Designing an antibody against an XRE family transcriptional regulator

The target is an XRE family transcriptional regulator from Bacillota, possibly just one domain of it, and the binder is an antibody Fv.

Target sequence: MKRYYNTKGSAERIRQLRKRSHVTQSMLAEQANISVDTVKRLERGNEGSVNVLLAIADVYDVSLDYLVGCEDAAR

Starting binder: VH: EVQLVESGAEVKKPGSSVKVSCKASGGIFSKIELTWVRQAPGQGLEWVGGFVPVFDIRNYAQKFQGRVTITADESTSTAYMELTSLTSEDTAVYYCARVNHQLEGALDPWGQGTLVTVSS VL: DIQLTQSPSSLSASVGDRVTITCQASQDISTYLNWYQQKPGKAPNLLIYDASTLHTGVPSRFRGSGSGTDFTFTISSLQPEDIATYYCQQSEGAFVTFGQGTRLEIK

Here is the predicted structure of the unmutated complex.
């Protein structure tokens, strides 16, 4: 099975993680040590760098595969 | 693997308060999102409130707003749920559980539960 | 508030029977619906998350399906150890809600 970075799926997961935590994009950006503009771009479906995605994955204690939309296909 | 261990059973009088603890192990405490769910004898599961340590955010069910406070001590990896102004209707088993984001917000694992009995 | 309504509230079935429990949400919750088993005297145990994904170690006779507002939980061949109360739970937002539970007995 080929895995790929599903940018639309990833955007939805990032938004849903924030929704469950009841936090703003600014609060997530601060905790992940990234710009709020980066969070906004990710949630609109734009591609993020590996280091940015790892920072967000660490905040929520999820795997990178999950955060990039791969997890539901590989598990 | 994350494990949750709760404090022992308590017997309380009406009008008093109870503080139940939940010690988390097997993970980094600041990454372990916790929630509290209670179950009265013979009844279903009822959400009380939750705690997101990384953001220092607490969410409470409307029914408990003003009576419940969730706190945490990172140095002991322990969260606490305090419920005030107890009545007999608060008699229940109080569970803590981890909100597991890898599992789409499902609750896993659960603590063993703390029985709180409120009687005169 | 998102309300979850389970049906039936209780049922009795024989070993080997197919068992079906439904959960209906008061609003669209996508696939953010989880299923738990609770045996007497014990904490609930996660069976299925994200509507249809079997949690690690859960027997394959358990199955979940649905999205939006209508969800179904099925045991394909009931076993004696499946006597329990079953709950659905939504994880759409910061507030958690449970169905009222379905008590399953074996004749």
């Amino acid at each position: 099975m080929k895995r790929y970075y599903n940018t639309k799926g990833s955007a939805e997961r990032i938004r849903q993680l924030r929704k469950r935590s009841h936090v703003t994009q600014s609060m997530l950006a601060e905790q992940a040590n990234i710009s709020v503009d980066t969070v906004k771009r990710l949630e609109r479906g734009n591609e993020g760098s590996v280091n940015v995605l790892l920072a967000i994955a660490d905040v929520y204690d999820v795997s990178l595969d999950y955060l990039v939309g791969c997890e539901d296909a590989a598990r | 693997e994350v494990q949750l261990v709760e404090s022992g059973a308590e017997v309380k009088k009406p009008g008093s308060s109870v503080k139940v603890s939940c010690k988390a192990s097997g993970g980094i405490f600041s990454k372990i999102e916790l929630t509290w769910v209670r179950q009265a004898p013979g009844q279903g599961l009822e959400w009380v409130g939750g705690f997101v340590p990384v953001f220092d955010i607490r969410n409470y069910a409307q029914k408990f707003q003003g009576r419940v406070t969730i706190t945490a001590d990172e140095s002991t990896s322990t969260a606490y749920m305090e419920l005030t102004s107890l009545t007999s209707e608060d008699t229940a088993v109080y569970y803590c559980a981890r909100v597991n984001h890898q599992l789409e917000g499902a609750l896993d694992p659960w603590g063993q539960g703390t029985l709180v009995t409120v009687s005169s | 508030d998102i309300q979850l309504t389970q049906s039936p509230s209780s049922l009795s079935a024989s070993v080997g029977d197919r068992v079906t429990i439904t959960c209906q949400a008061s609003q669209d919750i996508s696939t953010y619906l989880n299923w738990y088993q609770q045996k007497p005297g014990k904490a609930p145990n996660l069976l299925i998350y994200d509507a249809s994904t079997l949690h690690t170690g859960v027997p394959s006779r358990f199955r979940g399906s649905g999205s939006g507002t209508d969800f179904t939980f099925t045991i394909s061949s009931l076993q004696p150890e499946d006597i329990a109360t079953y709950y659905c739970q939504q994880s759409e937002g910061a507030f958690v809600t449970f169905g009222q539970g379905t008590r399953l007995e074996i004749k």

The site spans helices and loops, mainly from Gln16 to Gln31 and from Asp58 to Tyr66. Numbering is sequential along each chain, and residues not marked heavy-chain or light-chain belong to the target. None of these binders has been made or tested; every structure and binding effect is predicted. Each mutant is built on and compared with the baseline, the best design so far.

1. How do heavy-chain phenylalanine 55 to tyrosine, asparagine 59 to serine and histidine 101 to glutamine compare with the baseline? Heavy-chain Phe55 nestles among Val23, Leu28, Val59 and Tyr60, heavy-chain Asn59 grazes His22, and heavy-chain His101 lies against Leu17, Arg20 and Tyr60. The mutant probably underperforms by a wide margin. It has no reliable pose, so contacts cannot explain the loss.

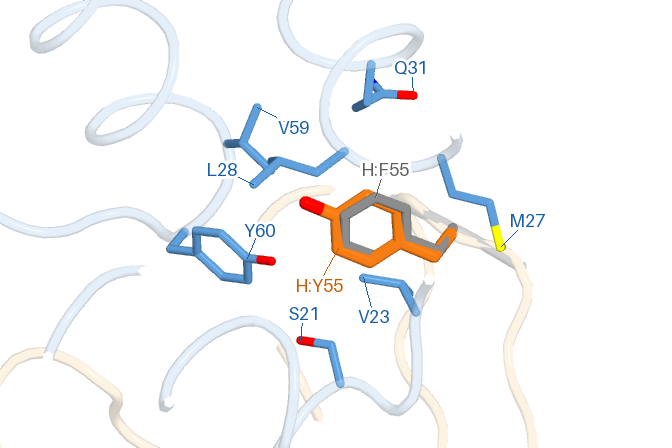
Heavy-chain phenylalanine 55 to tyrosine, overlaid on the baseline pose near Val23, Leu28 and Tyr60, with the old side chain gray, the new one orange and target residues blue. Only one of the repeated predictions is pictured each time, with dashes for its possible hydrogen bonds; some don't hold up in repeat predictions, and the text doesn't count them.

2. Do heavy-chain glutamate 33 to threonine, arginine 98 to methionine and glycine 105 to tyrosine enhance binding? Heavy-chain Arg98 forms a salt bridge with Asp61, while the other two only brush Arg20. No, predicted binding drops sharply, and the pose becomes uncertain. Losing the charge pair could matter, as could putting a large ring where glycine sat.

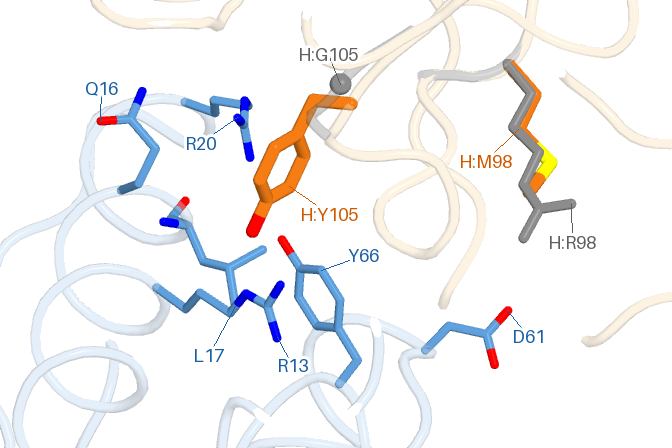
Heavy-chain glycine 105 to tyrosine and arginine 98 to methionine, overlaid on the baseline pose near Arg20 and Asp61.

3. What comes of heavy-chain isoleucine 57 to valine, glutamate 104 to glutamine and alanine 106 to glycine? Heavy-chain Ile57 rests on Val23 and Met27, and heavy-chain Ala106 has no lasting contact. Heavy-chain Glu104 pairs with Arg13 and Arg20 and hydrogen-bonds to Tyr66. The result is a predicted improvement, and all three substitutions join the baseline. The glutamine gives up the salt bridges but keeps the Tyr66 bond and a backbone bond to Arg20, so the charge seems dispensable. The valine makes lighter contact, and heavy-chain Asn59 settles against His22. No single change clearly explains the gain.

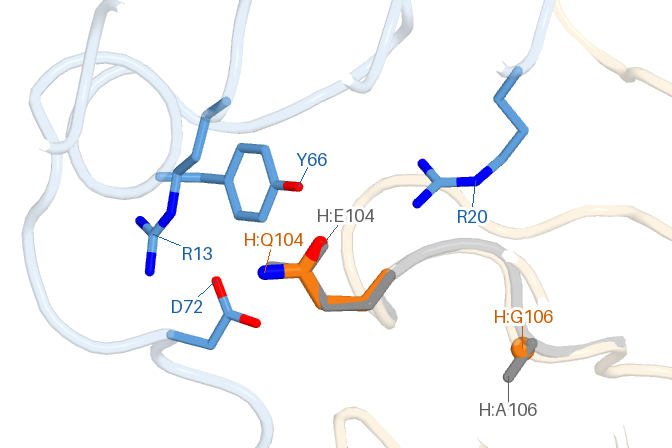
Heavy-chain glutamate 104 to glutamine and alanine 106 to glycine, with Arg13, Arg20 and Tyr66.

4. How does the binder fare with heavy-chain valine 57 to isoleucine, plus light-chain serine 91 to phenylalanine and glutamate 92 to aspartate? The valine skims Val23 and Met27, the serine's backbone bonds to Arg20, and the glutamate engages Gln16 and Lys19. It probably falls far below the baseline, with no dependable pose. The starting design accommodated the isoleucine, so crowding by phenylalanine near Arg20 is a likelier cause.

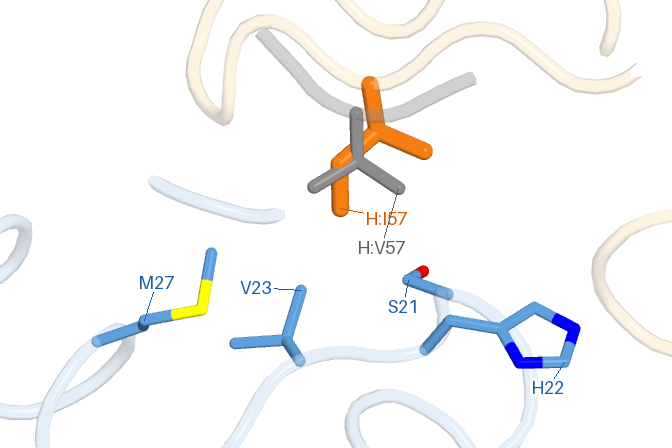
Heavy-chain valine 57 to isoleucine, with His22, Val23 and Met27.

5. Is binding enhanced by heavy-chain asparagine 59 to isoleucine, arginine 98 to lysine and glutamine 102 to methionine? The original residues meet His22, Asp61 and Ser63 respectively, the glutamine through hydrogen bonds. No, it is predicted to be much weaker. The antibody docks differently, with the isoleucine on Arg20, the lysine paired with Asp72, and the methionine against Asn6, Gly9 and Gly69. Keeping a positive charge is apparently not enough to hold the original arrangement in this combination.

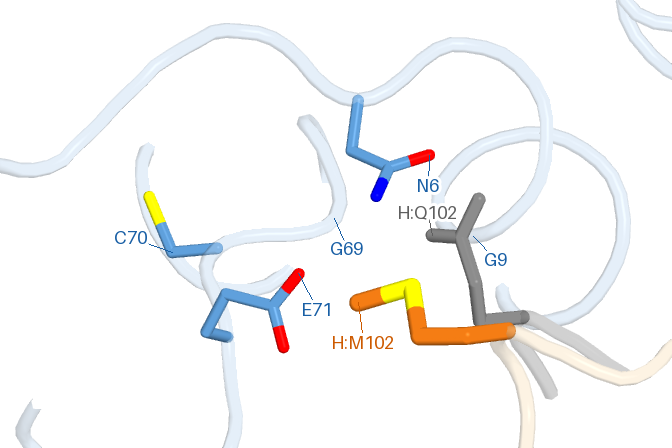
Heavy-chain glutamine 102 to methionine near Asn6, Gly9 and Gly69, with the earlier binder overlaid on the mutant's pose.

6. What is the outcome of heavy-chain glutamate 33 to proline and phenylalanine 55 to leucine, with light-chain tyrosine 49 to phenylalanine? The glutamate grazes Arg20, the heavy-chain ring occupies the patch around Leu28, and the tyrosine, a framework residue, touches Ala74. A large reduction is predicted, and no convincing pose emerges. Leucine may fill the patch less well than a ring, or proline may distort its loop.

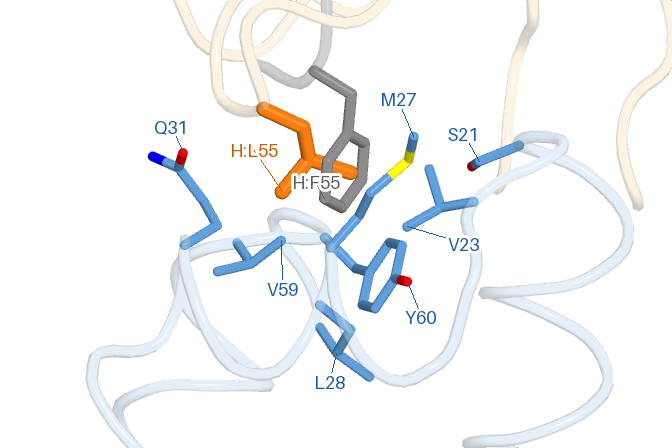
Heavy-chain phenylalanine 55 to leucine, with Val23, Leu28, Val59 and Tyr60.

7. How do heavy-chain histidine 101 to phenylalanine and glycine 105 to glutamine, with light-chain serine 91 to glutamine, measure up? All three positions border Arg20, to which the histidine's side chain and the serine's backbone hydrogen-bond. The mutant is expected to trail the baseline badly. The heavy-chain glutamine at 105 gains bonds to Arg20, but the phenylalanine cannot replace the histidine's bond, and heavy-chain Gln104 loses its backbone bond there. Larger side chains may disrupt an already close fit.

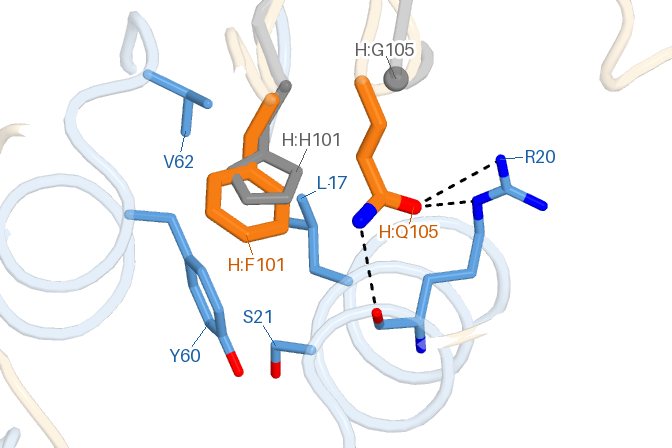
Heavy-chain histidine 101 to phenylalanine and glycine 105 to glutamine, with Leu17, Arg20 and Tyr60.

8. Do heavy-chain arginine 98 to isoleucine and glutamine 102 to leucine, with light-chain tyrosine 49 to lysine, strengthen binding? These positions contact Asp61, Ser63 and Ala74 respectively. No, modelled binding falls steeply, without a trustworthy pose. Neither new heavy-chain side chain can form a salt bridge or hydrogen bond, which plausibly leaves this end of the site poorly anchored.

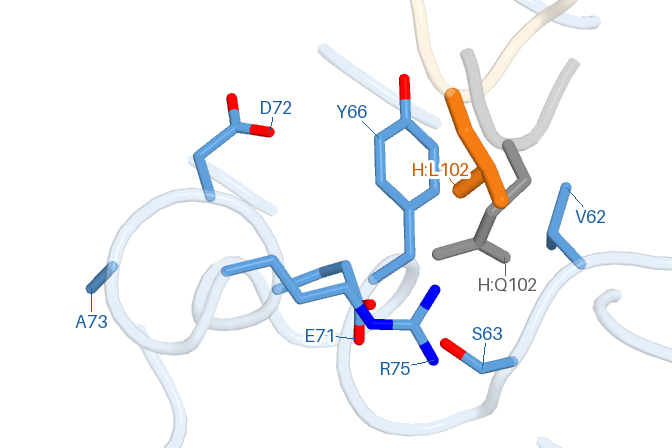
Heavy-chain glutamine 102 to leucine, with Val62, Ser63, Tyr66 and Ala73.

9. What follows from heavy-chain arginine 98 to threonine, with light-chain serine 91 to glycine and alanine 94 to leucine? The arginine pairs with Asp61, the serine's backbone holds Arg20, and the alanine leans on His22. The prediction is a large reduction, with the pose unresolved. Every replacement of this arginine has accompanied a large loss, which suggests it matters, though it is never changed alone.

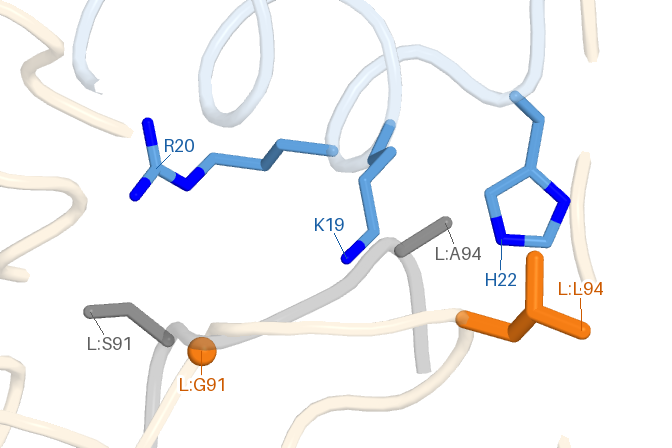
Light-chain alanine 94 to leucine and serine 91 to glycine, with Lys19, Arg20 and His22.

10. Where do heavy-chain asparagine 59 to histidine and glutamine 102 to leucine, with light-chain tyrosine 32 to phenylalanine, leave the binder? The asparagine touches His22, the glutamine bonds to Ser63, and the tyrosine bonds to Glu12 while lying against Gln16. It probably underperforms the baseline. The histidine still meets His22, the leucine sits on Val62 and Tyr66, and the phenylalanine stays on Gln16. However, the Ser63 and Glu12 bonds vanish, as does the Asp61 salt bridge. Nonpolar contact seems a poor trade for them.

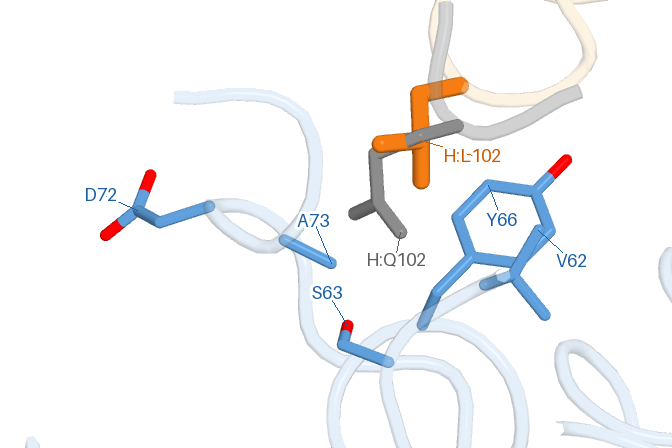
Heavy-chain glutamine 102 to leucine, with Val62, Ser63 and Tyr66.

11. Does binding improve with heavy-chain asparagine 59 to phenylalanine and histidine 101 to arginine, plus light-chain glycine 93 to alanine? The asparagine meets His22, the histidine fits against Leu17, Arg20 and Tyr60, and the glycine skims Gln16, Lys19 and Arg20. No, a large decline is computed. The phenylalanine keeps the His22 contact and the alanine touches little. The new arginine loses Tyr60 and brings positive charge close to Arg20, so repulsion probably contributes.

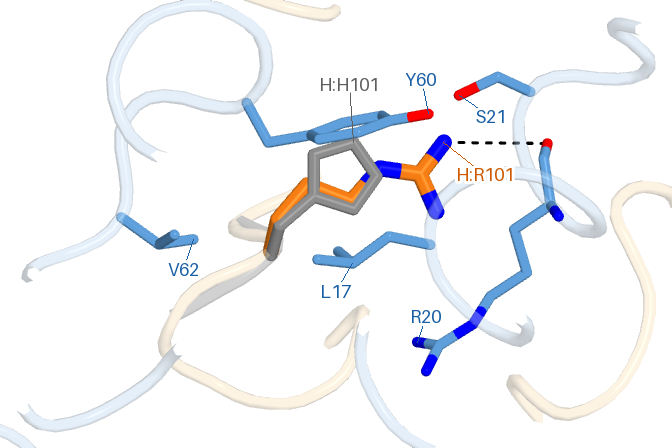
Heavy-chain histidine 101 to arginine, with Leu17, Arg20 and Tyr60.

12. What is the effect of heavy-chain glycine 105 to lysine with light-chain tyrosine 32 to serine? The glycine lies just beside Arg20, and the tyrosine reaches Glu12 and Gln16. A large reduction is expected, and no pose can be trusted. Lysine would add bulk and like charge near Arg20, while serine is probably too short to cover Gln16.

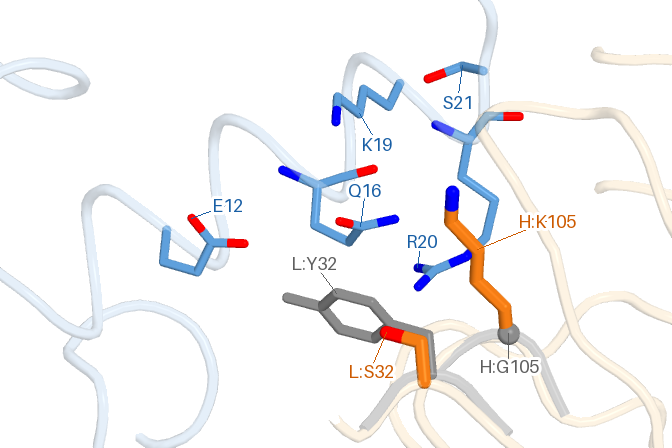
Light-chain tyrosine 32 to serine and heavy-chain glycine 105 to lysine, overlaid on the baseline pose near Glu12, Gln16 and Arg20.

13. How do light-chain tyrosine 49 to phenylalanine and glutamate 92 to aspartate compare with the baseline? The tyrosine rests on Ala74, while the glutamate pairs with Lys19 and bonds to Gln16 through its backbone. The mutant probably outperforms it, and both substitutions are kept. Phenylalanine retains Ala74, and aspartate retains Lys19 while bonding to Gln16 through its side chain. New hydrogen bonds link the backbone of light-chain Ser91 to Gln16, and heavy-chain Lys31 to the backbone of Asp58. The shorter acid may draw its loop closer. Both substitutions appeared in mutants 4 or 6, whose losses therefore probably owe more to the accompanying changes.

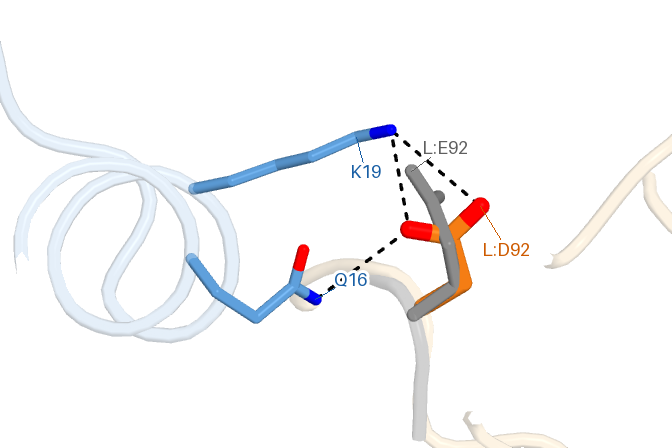
Light-chain glutamate 92 to aspartate, with Gln16 and Lys19.

14. Do light-chain tyrosine 32 to threonine, serine 91 to arginine and aspartate 92 to glutamate enhance binding? All three contact Gln16, and they also hold Glu12, Arg20 and Lys19 respectively. No, they are predicted to reduce it. The threonine and glutamate make only glancing contact, and the arginine presses on Arg20 without the serine's backbone bonds. Heavy-chain His101 also loses its Arg20 bond, suggesting that the whole polar network loosens.

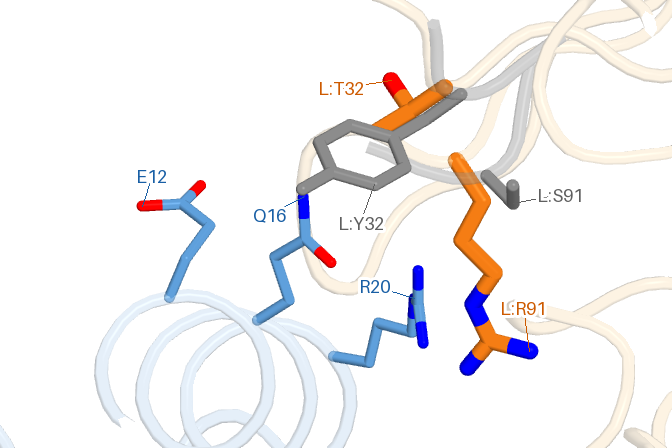
Light-chain serine 91 to arginine and tyrosine 32 to threonine, with Glu12, Gln16 and Arg20.

15. What comes of heavy-chain phenylalanine 55 to tyrosine and glutamine 104 to threonine, with light-chain glycine 93 to glutamate? The phenylalanine fills the Leu28 patch, the glutamine bonds to Arg20 and Tyr66, and the glycine brushes Lys19 and its neighbours. An improvement is predicted, and all three are kept. Tyrosine preserves the ring's contacts, adds Met27 and hydrogen-bonds to Tyr60. Threonine packs against Tyr66 and holds Arg20 through its backbone. The glutamate makes little contact, though its charge may suit nearby Lys19 and Arg20. Credit cannot be divided, but tyrosine now looks an unlikely culprit in mutant 1.

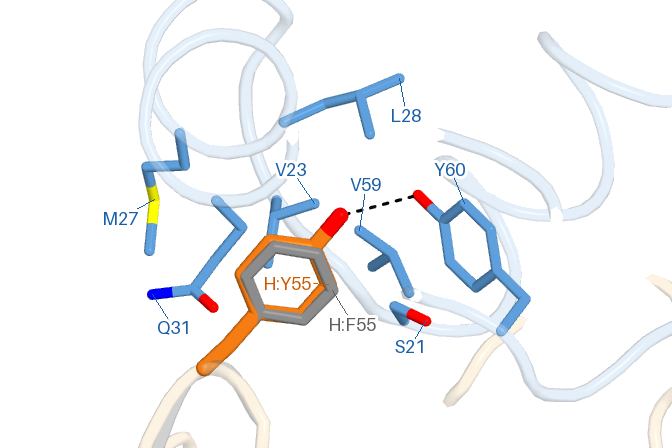
Heavy-chain phenylalanine 55 to tyrosine, with Met27, Leu28, Gln31 and Tyr60.

Mutant 15 is the best design overall, with a confidently modelled interface and much better predicted binding than the start. It carries heavy-chain Tyr55, Val57, Thr104 and Gly106, and light-chain Phe49, Asp92 and Glu93.

Final binder: VH: EVQLVESGAEVKKPGSSVKVSCKASGGIFSKIELTWVRQAPGQGLEWVGGFVPVYDVRNYAQKFQGRVTITADESTSTAYMELTSLTSEDTAVYYCARVNHQLTGGLDPWGQGTLVTVSS VL: DIQLTQSPSSLSASVGDRVTITCQASQDISTYLNWYQQKPGKAPNLLIFDASTLHTGVPSRFRGSGSGTDFTFTISSLQPEDIATYYCQQSDEAFVTFGQGTRLEIK

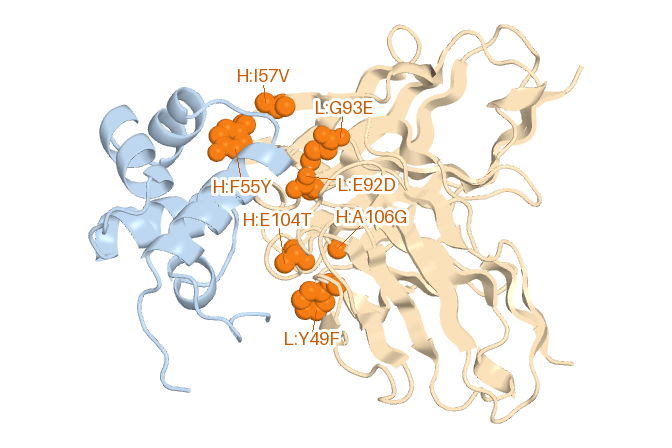
The final complex, with the target pale blue, the binder pale orange and side chains that differ from the start as orange spheres.

On the heavy chain, the predictions favor an aromatic ring at 55 for the patch of Val23, Leu28, Val59 and Tyr60, with tyrosine adding a hydrogen bond. They favor arginine at 98 for Asp61, histidine at 101 for Leu17 and Arg20, and glutamine at 102 for Ser63. Position 104 can be neutral and polar, with its backbone holding Arg20, while 105 is best left as glycine.

On the light chain, they favor tyrosine at 32 over Gln16, a small serine at 91 whose backbone reaches Gln16 and Arg20, and aspartate at 92 for Lys19. Because substitutions come in groups, each preference is an inference. The predictions argue against adding bulk or positive charge around Arg20, and against nonpolar replacements for the partners of Asp61 and Ser63.